Student: The target is a STAS/SEC14 domain-containing protein from Hymenobacter, with this sequence: MIPTPPLPLLQLTPRPDLGILMGRWGFQPGPAQLPAAYEELARVGLREKCCFWLQDIRRRTLNDPQTTQWLLTDFFPDMAAQLGARLCVAYLVGPDLHQQIVTGPAFAPIDSYTGQPFVVGFFGDEGEAISWLTAQQEAAHP

The starting nanobody, numbered sequentially along its chain, is: QVQLVESGGGLVQAGGSLRLSCAASGSISSTYLEGWYRQAPGKQRELVAAIILGTIIYYADSVKGRFTLSRDNAKNTVYLQMNSLKPEDTAVYYCNVFKRRSYWGQGTQVTVSS

Modelled complex:
């Protein structure tokens, strides 16, 4: 039996046909693994000049609260500033995590990001995540 | 802009100790990670020890119990105390600070002779 190769922590696939940067997360990282992954995500996002990101975390759980705070106060605002545009991030989550998000206080509703340089949405379906990003693209270029 | 200055590397006999220092200049508030990486000949750079989000202390399994990370906030300096050194610890050690991007020192050589 040939063993299956391990999944990479983060696989990035630019989709210029959709105007979306897709990131697929292979497993739940420890906090020490996150800087390299986020540096690569930022590098590719800037190279592609793409501010519409789909992040597939169906193989993950949510980040710890301190990492979440760092993303919302430091990483996402900085990315938006470097891109010169509002950053839109669609998270694709598994069913259990989606239920936790819709019933819990962990993340604010989409409209609570009014005035912020970024917006985050959570979706249980990839087609819905892509449709939402497409709508954000249309709103930015009506 | 952040500049990092490492010191404290050198040659030491197995079982010995070294203390690495990394002094930061410039504004480094609200960092995600401050710590030390190392790269041995023919190997990939690996994280050795770090302070994450100001409160979480990480050590690689290969150094737990032998290496101690500490920080002097007044001097803006991170220290790595390396005890019970082994030849396998021989590497270039790099100071790293990650906030929105990584800042790296130039590296300091640590050589542990048997």
């Amino acid at each position: 039996m040939i063993p299956t190769p391990p999944l990479p922590l983060l696989q990035l696939t630019p989709r210029p046909d959709l105007g979306i940067l897709m990131g697929r997360w292979g497993f739940q990282p420890g906090p020490a693994q996150l800087p390299a992954a986020y540096e690569e995500l930022a590098r590719v996002g800037l190279r592609e000049k793409c501010c519409f990101w789909l992040q597939d975390i169906r193989r993950r759980t949510l980040n710890d609260p301190q990492t979440t705070q760092w993303l919302l106060t430091d990483f996402f605002p900085d990315m938006a500033a470097q891109l010169g545009a509002r950053l839109c991030v669609a998270y694709l989550v598994g069913p259990d995590l989606h239920q936790q998000i819709v019933t819990g206080p962990a993340f604010a509703p989409i409209d609570s990001y009014t005035g912020q340089p970024f917006v985050v949405g959570f979706f249980g379906d990839e087609g819905e995540a892509i449709s939402w990003l497409t709508a954000q693209q249309e709103a930015a270029h009506p | 802009q952040v500049q990092l200055v490492e010191s404290g590397g050198g040659l030491v006999q197995a079982g010995g100790s070294l203390r690495l220092s990394c002094a930061a200049s410039g504004s480094i508030s609200s960092t995600y990670l401050e710590g030390w990486y190392r790269q041995a000949p023919g190997k990939q750079r690996e994280l050795v020890a770090a302070i994450i989000l100001g409160t979480i202390i990480y050590y690689a399994d290969s150094v737990k119990g032998r290496f101690t990370l500490s920080r002097d906030n007044a001097k803006n300096t991170v220290y790595l105390q390396m005890n019970s050194l082994k030849p396998e610890d021989t590497a270039v050690y790099y100071c790293n600070v990650f906030k929105r991007r990584s800042y790296w020192g130039q590296g300091t050589q640590v050589t542990v002779s048997s």

Tutor: All the structures and binding effects here are predictions from computer models of the interface, not measurements.

Student: What does L53K/I56S/F98V do in the first trial?

Tutor: The modelled interaction gets stronger, so this becomes the baseline. In CDR3, Val98 keeps Phe98's packing against the target's Pro35 and Trp70 but no longer reaches Glu39. In CDR2, Lys53 only grazes target Gln66, where leucine packed, and Ser56 gives up a marginal contact there. Among other shifts, binder Arg101 gains a salt bridge to target Asp78. No single substitution can take the credit.

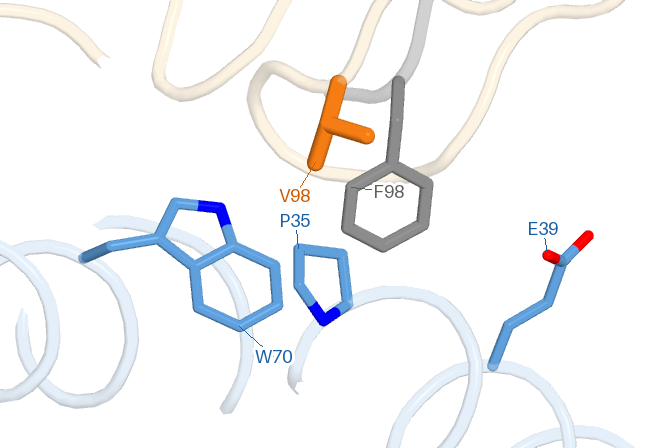
F98V beside target Pro35, Glu39 and Trp70, with the old side chain gray, the new one orange and target residues blue. Only one of the repeated predictions is pictured each time, with dashes for its possible hydrogen bonds; a bond that most other predictions lack is treated as absent in the text.

Student: What about R100N/S102K in CDR3?

Tutor: The modelled interaction is much weaker, with no reliable pose. In the baseline, Arg100 lies against the target's Asp74 and Asp78, and Ser102 hydrogen-bonds to its Glu39. Lysine might seem to suit glutamate, but could be too long to replace a close-fitting serine.

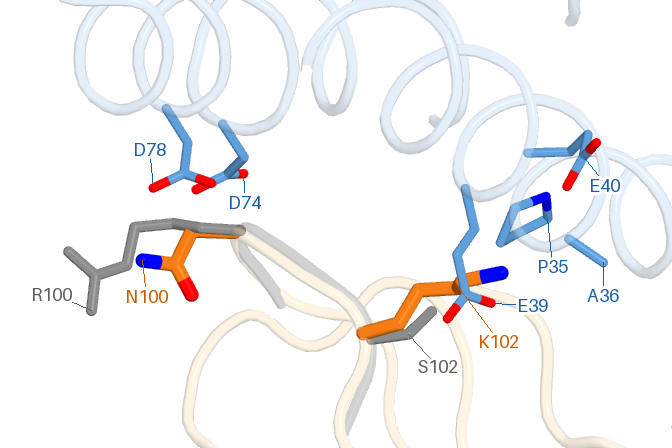
R100N/S102K overlaid on the baseline pose, near target Glu39, Asp74 and Asp78.

Student: And I52F/V98Y on that same baseline?

Tutor: They greatly weaken the modelled interaction, leaving the placement uncertain. Ile52 in CDR2 packs against target Pro31 and Ala32, and Val98 against Pro35 and Trp70. Aromatic rings may crowd these spots, although the starting design did accommodate phenylalanine at 98.

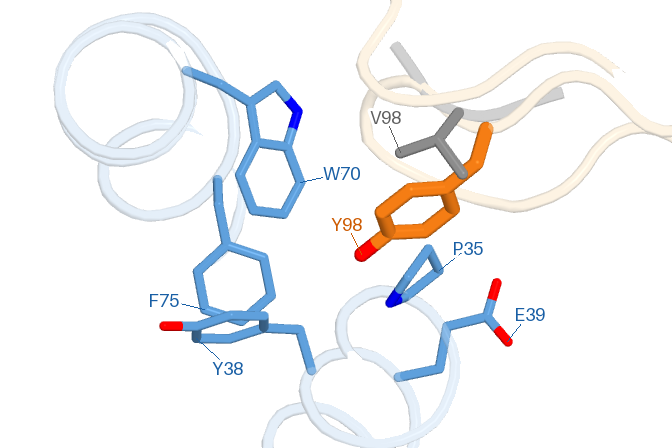
V98Y with target Pro35, Glu39, Trp70 and Phe75.

Student: How does T55N/Y58W/R100W fare?

Tutor: The modelled interaction becomes far weaker, and no dependable pose emerges. In CDR2, Thr55 only brushes target Gln66, but Tyr58 packs on target Ala32 and hydrogen-bonds to Gln33. Tryptophan lacks tyrosine's hydroxyl, and at 100 it replaces a positive charge beside the target's aspartates. Either could matter.

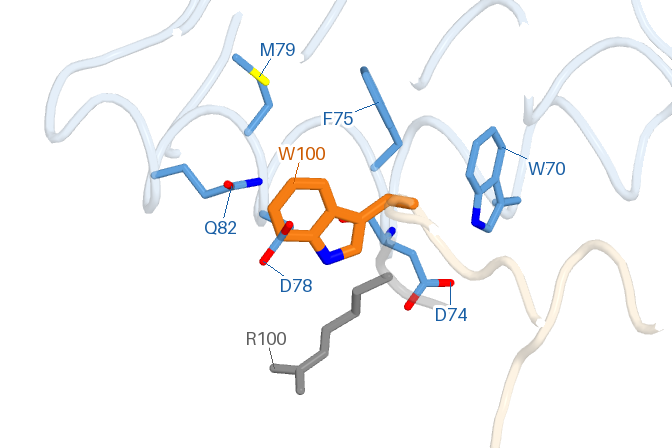
R100W overlaid on the baseline pose, near target Trp70, Asp74 and Asp78.

Student: What happens with K99A/R100L?

Tutor: The modelled interaction weakens sharply, and the binder has no clear placement. Lys99 hydrogen-bonds to target Trp70 through its backbone, which alanine could in principle do too. Leu100, however, offers nothing polar to target Asp74 and Asp78. Together the substitutions strip positive charge from a loop facing acidic residues, a plausible cost.

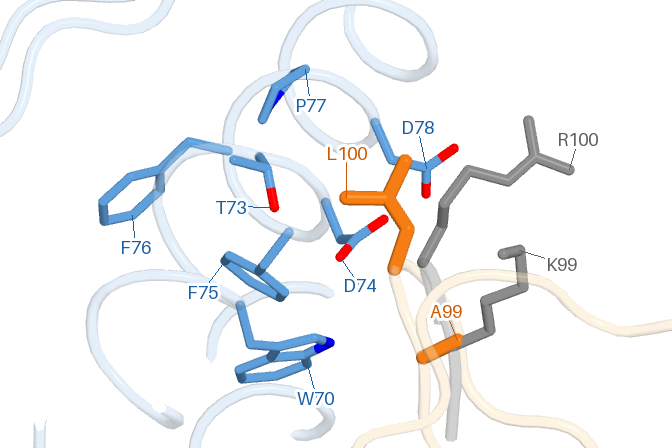
K99A/R100L overlaid on the baseline pose, near target Trp70, Asp74 and Asp78.

Student: What does Y32K do alone, in CDR1?

Tutor: It makes the modelled interaction much weaker, with no trustworthy pose. The binder's Tyr32 packs against target Pro35, Gln66, Thr67 and Trp70, and hydrogen-bonds to Thr67. Lysine trades a broad, rigid ring for a flexible charged chain, which probably fits this partly hydrophobic site poorly.

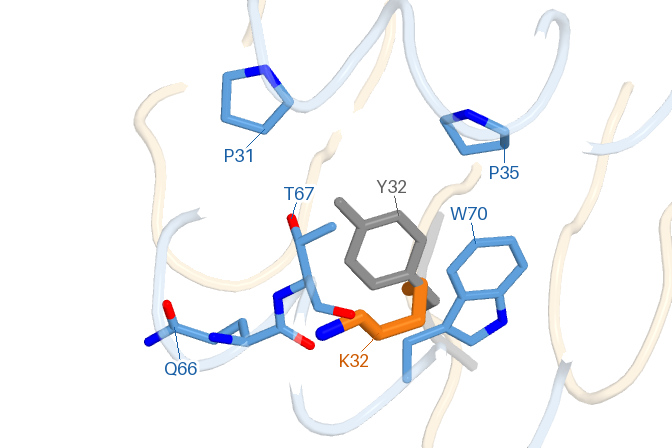
Y32K overlaid on the baseline pose, among target Pro31, Pro35, Thr67 and Trp70.

Student: And R101L in CDR3?

Tutor: Here the modelled interaction is far weaker, and the pose is unresolved. Arg101 forms the salt bridge to target Asp78 and rests against Gln82. Leucine is shorter and uncharged, so the loss of that pairing is a likely explanation.

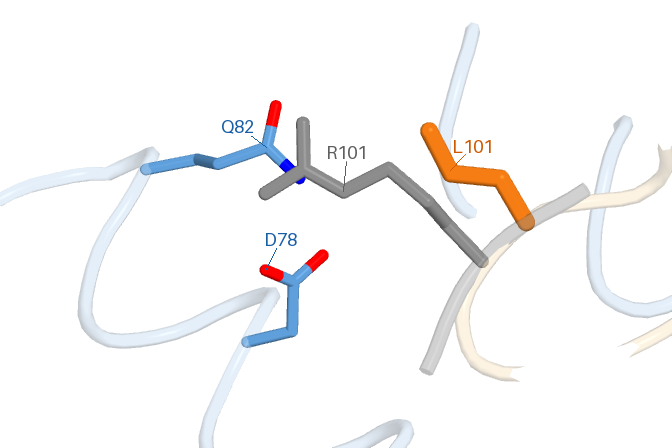
R101L beside target Asp78 and Gln82.

Student: Where does L33P/Y58Q/R100K lead?

Tutor: To a much weaker modelled interaction, without a credible pose. Leu33 in CDR1 and Tyr58 both pack on target Ala32. Proline constrains the backbone right next to the binder's Tyr32, and glutamine removes the ring at 58. Lys100 preserves the charge near target Asp74 and Asp78, but its own effect cannot be separated out.

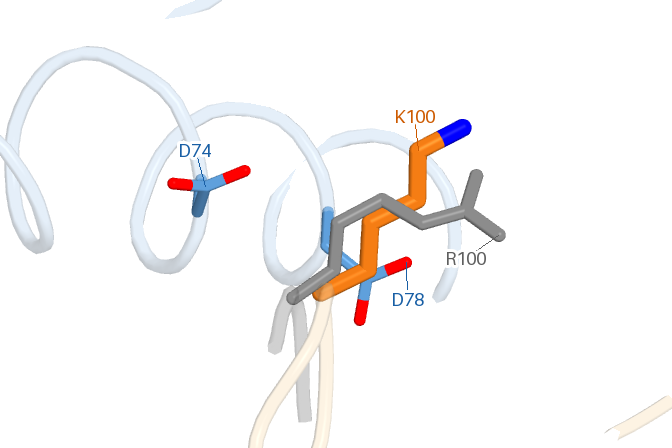
R100K overlaid on the baseline pose, beside target Asp74 and Asp78.

Student: What about Y58V by itself?

Tutor: The modelled interaction gets much weaker. Valine makes no lasting target contact, so the packing on Ala32 and the hydrogen bond to Gln33 both go. Farther away, binder Tyr32 loses target Gln66, while Ser102's hydrogen bond and Trp104's packing with target Glu39 disappear. This suggests Tyr58 helps seat the whole binder.

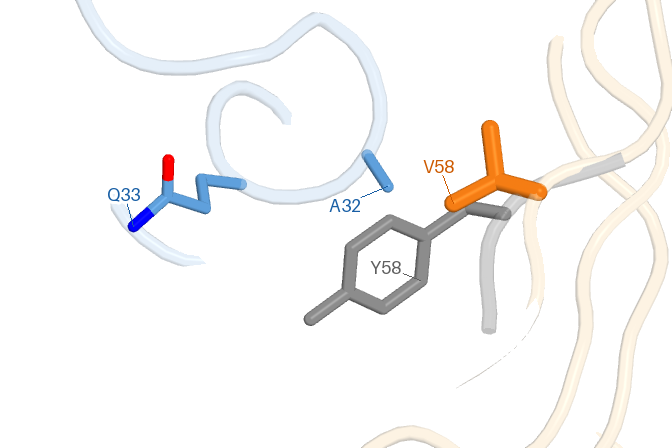
Y58V beside target Ala32 and Gln33.

Student: How does I52V/R100N turn out?

Tutor: It strengthens the modelled interaction and becomes the new baseline. Val52 keeps target Ala32 while letting go of Pro31. Asn100 no longer reaches target Asp74, but packs against Asp78 and hydrogen-bonds to it, so a neutral amide can serve here. R100N also appeared with S102K, which casts suspicion on that lysine, though I52V makes the comparison imperfect.

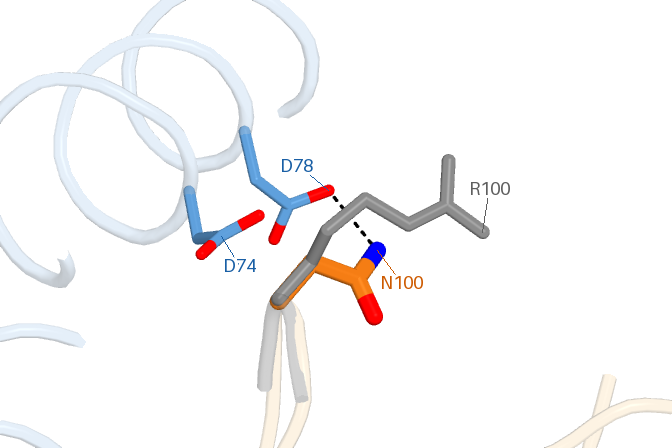
R100N beside target Asp74 and Asp78.

Student: What follows from Y32M/V98I/R101K?

Tutor: A far weaker modelled interaction, with no settled pose. Methionine cannot reproduce Tyr32's hydrogen bonds to target Thr67 and the backbone of Pro31. Isoleucine adds bulk by target Pro35 and Trp70, and lysine has less reach toward Asp78 than arginine. Each looks fairly mild, but any could contribute.

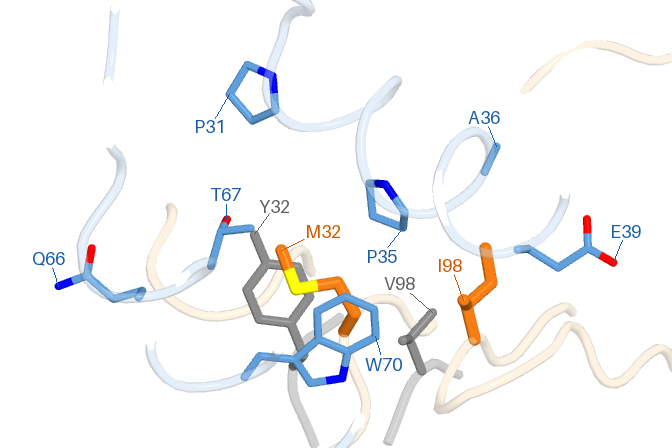
Y32M/V98I among target Pro31, Pro35, Thr67 and Trp70.

Student: And K53F in CDR2?

Tutor: The modelled interaction grows stronger, and Phe53 is carried into the baseline. Lysine only skimmed target Gln66, whereas the ring packs against both Gln66 and Thr67. Binder Tyr32 also gains packing on target Pro31. Polar residues have carbon surfaces too, and a flat ring probably covers these better than a mobile lysine.

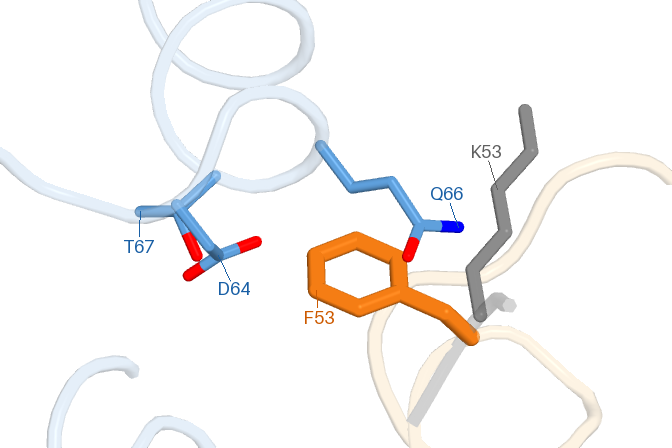
K53F near target Asp64, Gln66 and Thr67.

Student: What is the result of F53D/V98T?

Tutor: The modelled interaction weakens greatly, and the pose becomes unreliable. Aspartate removes the ring from target Gln66 and Thr67 and may bring negative charge near Asp64. Threonine resembles valine in shape but presents a hydroxyl to target Pro35 and Trp70. Both plausibly sacrifice nonpolar packing.

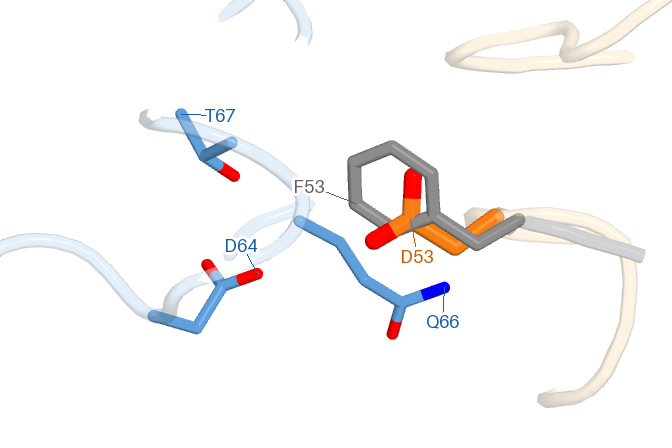
F53D overlaid on the baseline pose, near target Asp64, Gln66 and Thr67.

Student: How about R101Y?

Tutor: That gives a much weaker modelled interaction. Tyrosine makes only glancing contact with target Asp78 and Gln82, and the salt bridge is gone. Taken with R101L, this suggests that bulk cannot replace arginine's charge and reach.

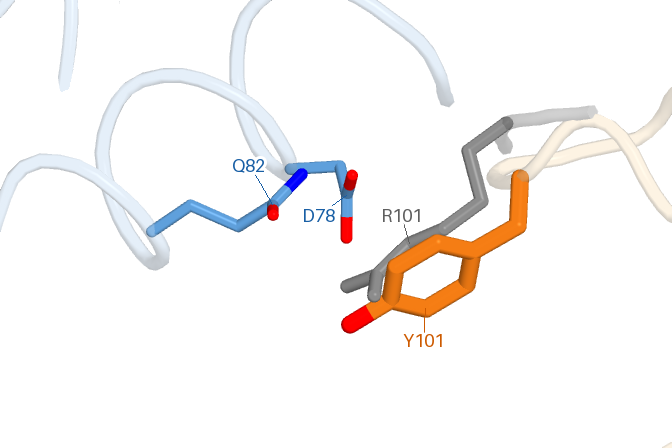
R101Y beside target Asp78 and Gln82.

Student: What does Y32F/F53P/N100D do?

Tutor: The modelled interaction is far weaker, and the binder shifts position. Phe32 still packs against target Pro35, Thr67 and Trp70 but, lacking the hydroxyl, loses the hydrogen bonds to Pro31 and Thr67. Pro53 scarcely meets target Gln66, and Asp100 sets a negative charge against target Asp78. Binder Tyr58 and Trp104 also lose their hydrogen bonds to target Gln33 and Glu39. The blame cannot be apportioned.

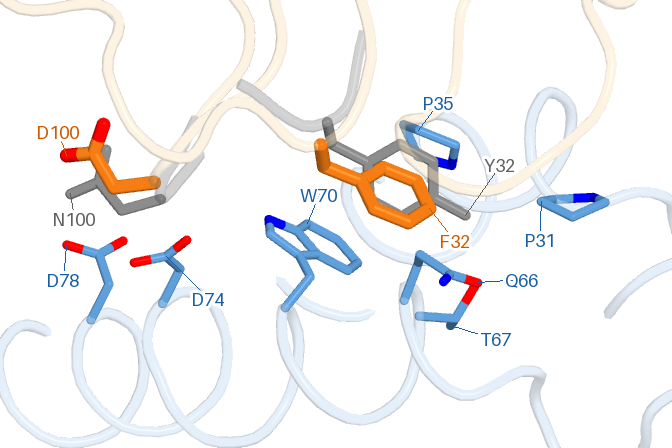
Y32F/N100D with target Pro31, Pro35, Thr67, Trp70 and Asp78.

Student: And Y32N alone?

Tutor: It leaves the modelled interaction much weaker, with no convincing pose. Asparagine can form hydrogen bonds, but is probably too small to span target Pro31, Pro35, Thr67 and Trp70 as tyrosine does. As with lysine, polarity without the ring seems insufficient.

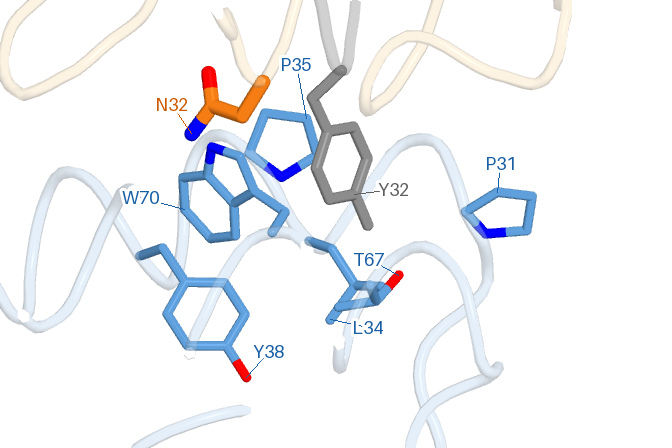
Y32N among target Pro31, Pro35, Thr67 and Trp70.

Student: What happens with F53N/Y58N?

Tutor: The modelled interaction gets far weaker. Asn53 still packs on target Gln66 but loses Thr67, while Asn58 keeps target Ala32 without the hydrogen bond to Gln33. Binder Val52 picks up target Pro31, which does not make up the difference. The smaller amides presumably cover too little surface.

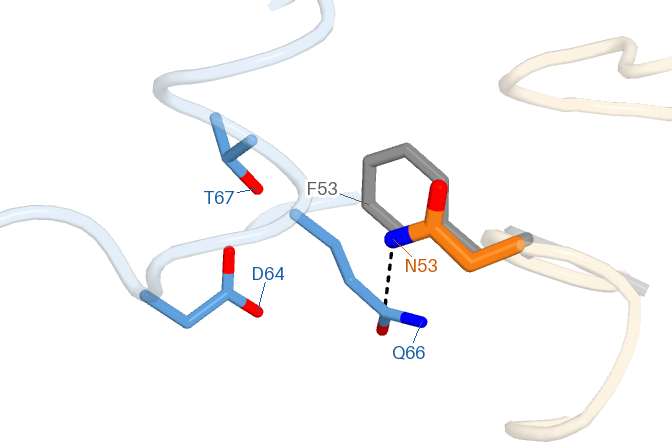
F53N near target Asp64, Gln66 and Thr67.

Student: Which design is best overall?

Tutor: The baseline established by K53F, which differs from the start by I52V/L53F/I56S/F98V/R100N. Its modelled interaction is far stronger than the starting nanobody's, and its interface is confidently predicted. Its sequence is: QVQLVESGGGLVQAGGSLRLSCAASGSISSTYLEGWYRQAPGKQRELVAAIVFGTSIYYADSVKGRFTLSRDNAKNTVYLQMNSLKPEDTAVYYCNVVKNRSYWGQGTQVTVSS

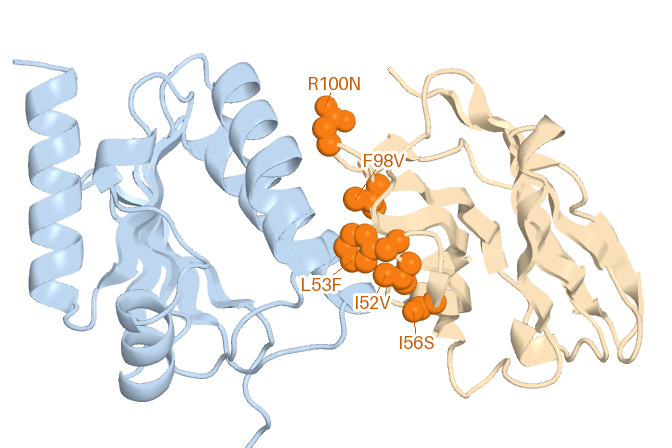
The final complex, with the target pale blue, the binder pale orange and side chains that differ from the start shown as orange spheres.

Student: So what does this target want from a binder?

Tutor: The predictions favor aromatic packing against its helices, supported by well-placed polar groups. Binder Tyr32 is central, with a ring for target Pro35 and Trp70 and hydrogen bonds to Thr67 and the Pro31 backbone. Tyr58 covers target Ala32 and bonds to Gln33, while Phe53 covers Gln66 and Thr67. Compact hydrophobic valines fit at 52 and 98, though neither substitution is tested alone.

For the acidic surface, the predictions favor Arg101 pairing with target Asp78, beside a hydrogen-bond donor such as Asn100. The backbone of binder Lys99 bonds to target Trp70, and Ser102 joins framework Arg45 and Trp104 around target Glu39.

They disfavor giving up the tyrosines at 32 and 58 or the arginine at 101. With less certainty, since the evidence comes from combined substitutions, they also argue against acidic residues at 53 or 100, large hydrophobic ones at 100, and lysine at 102.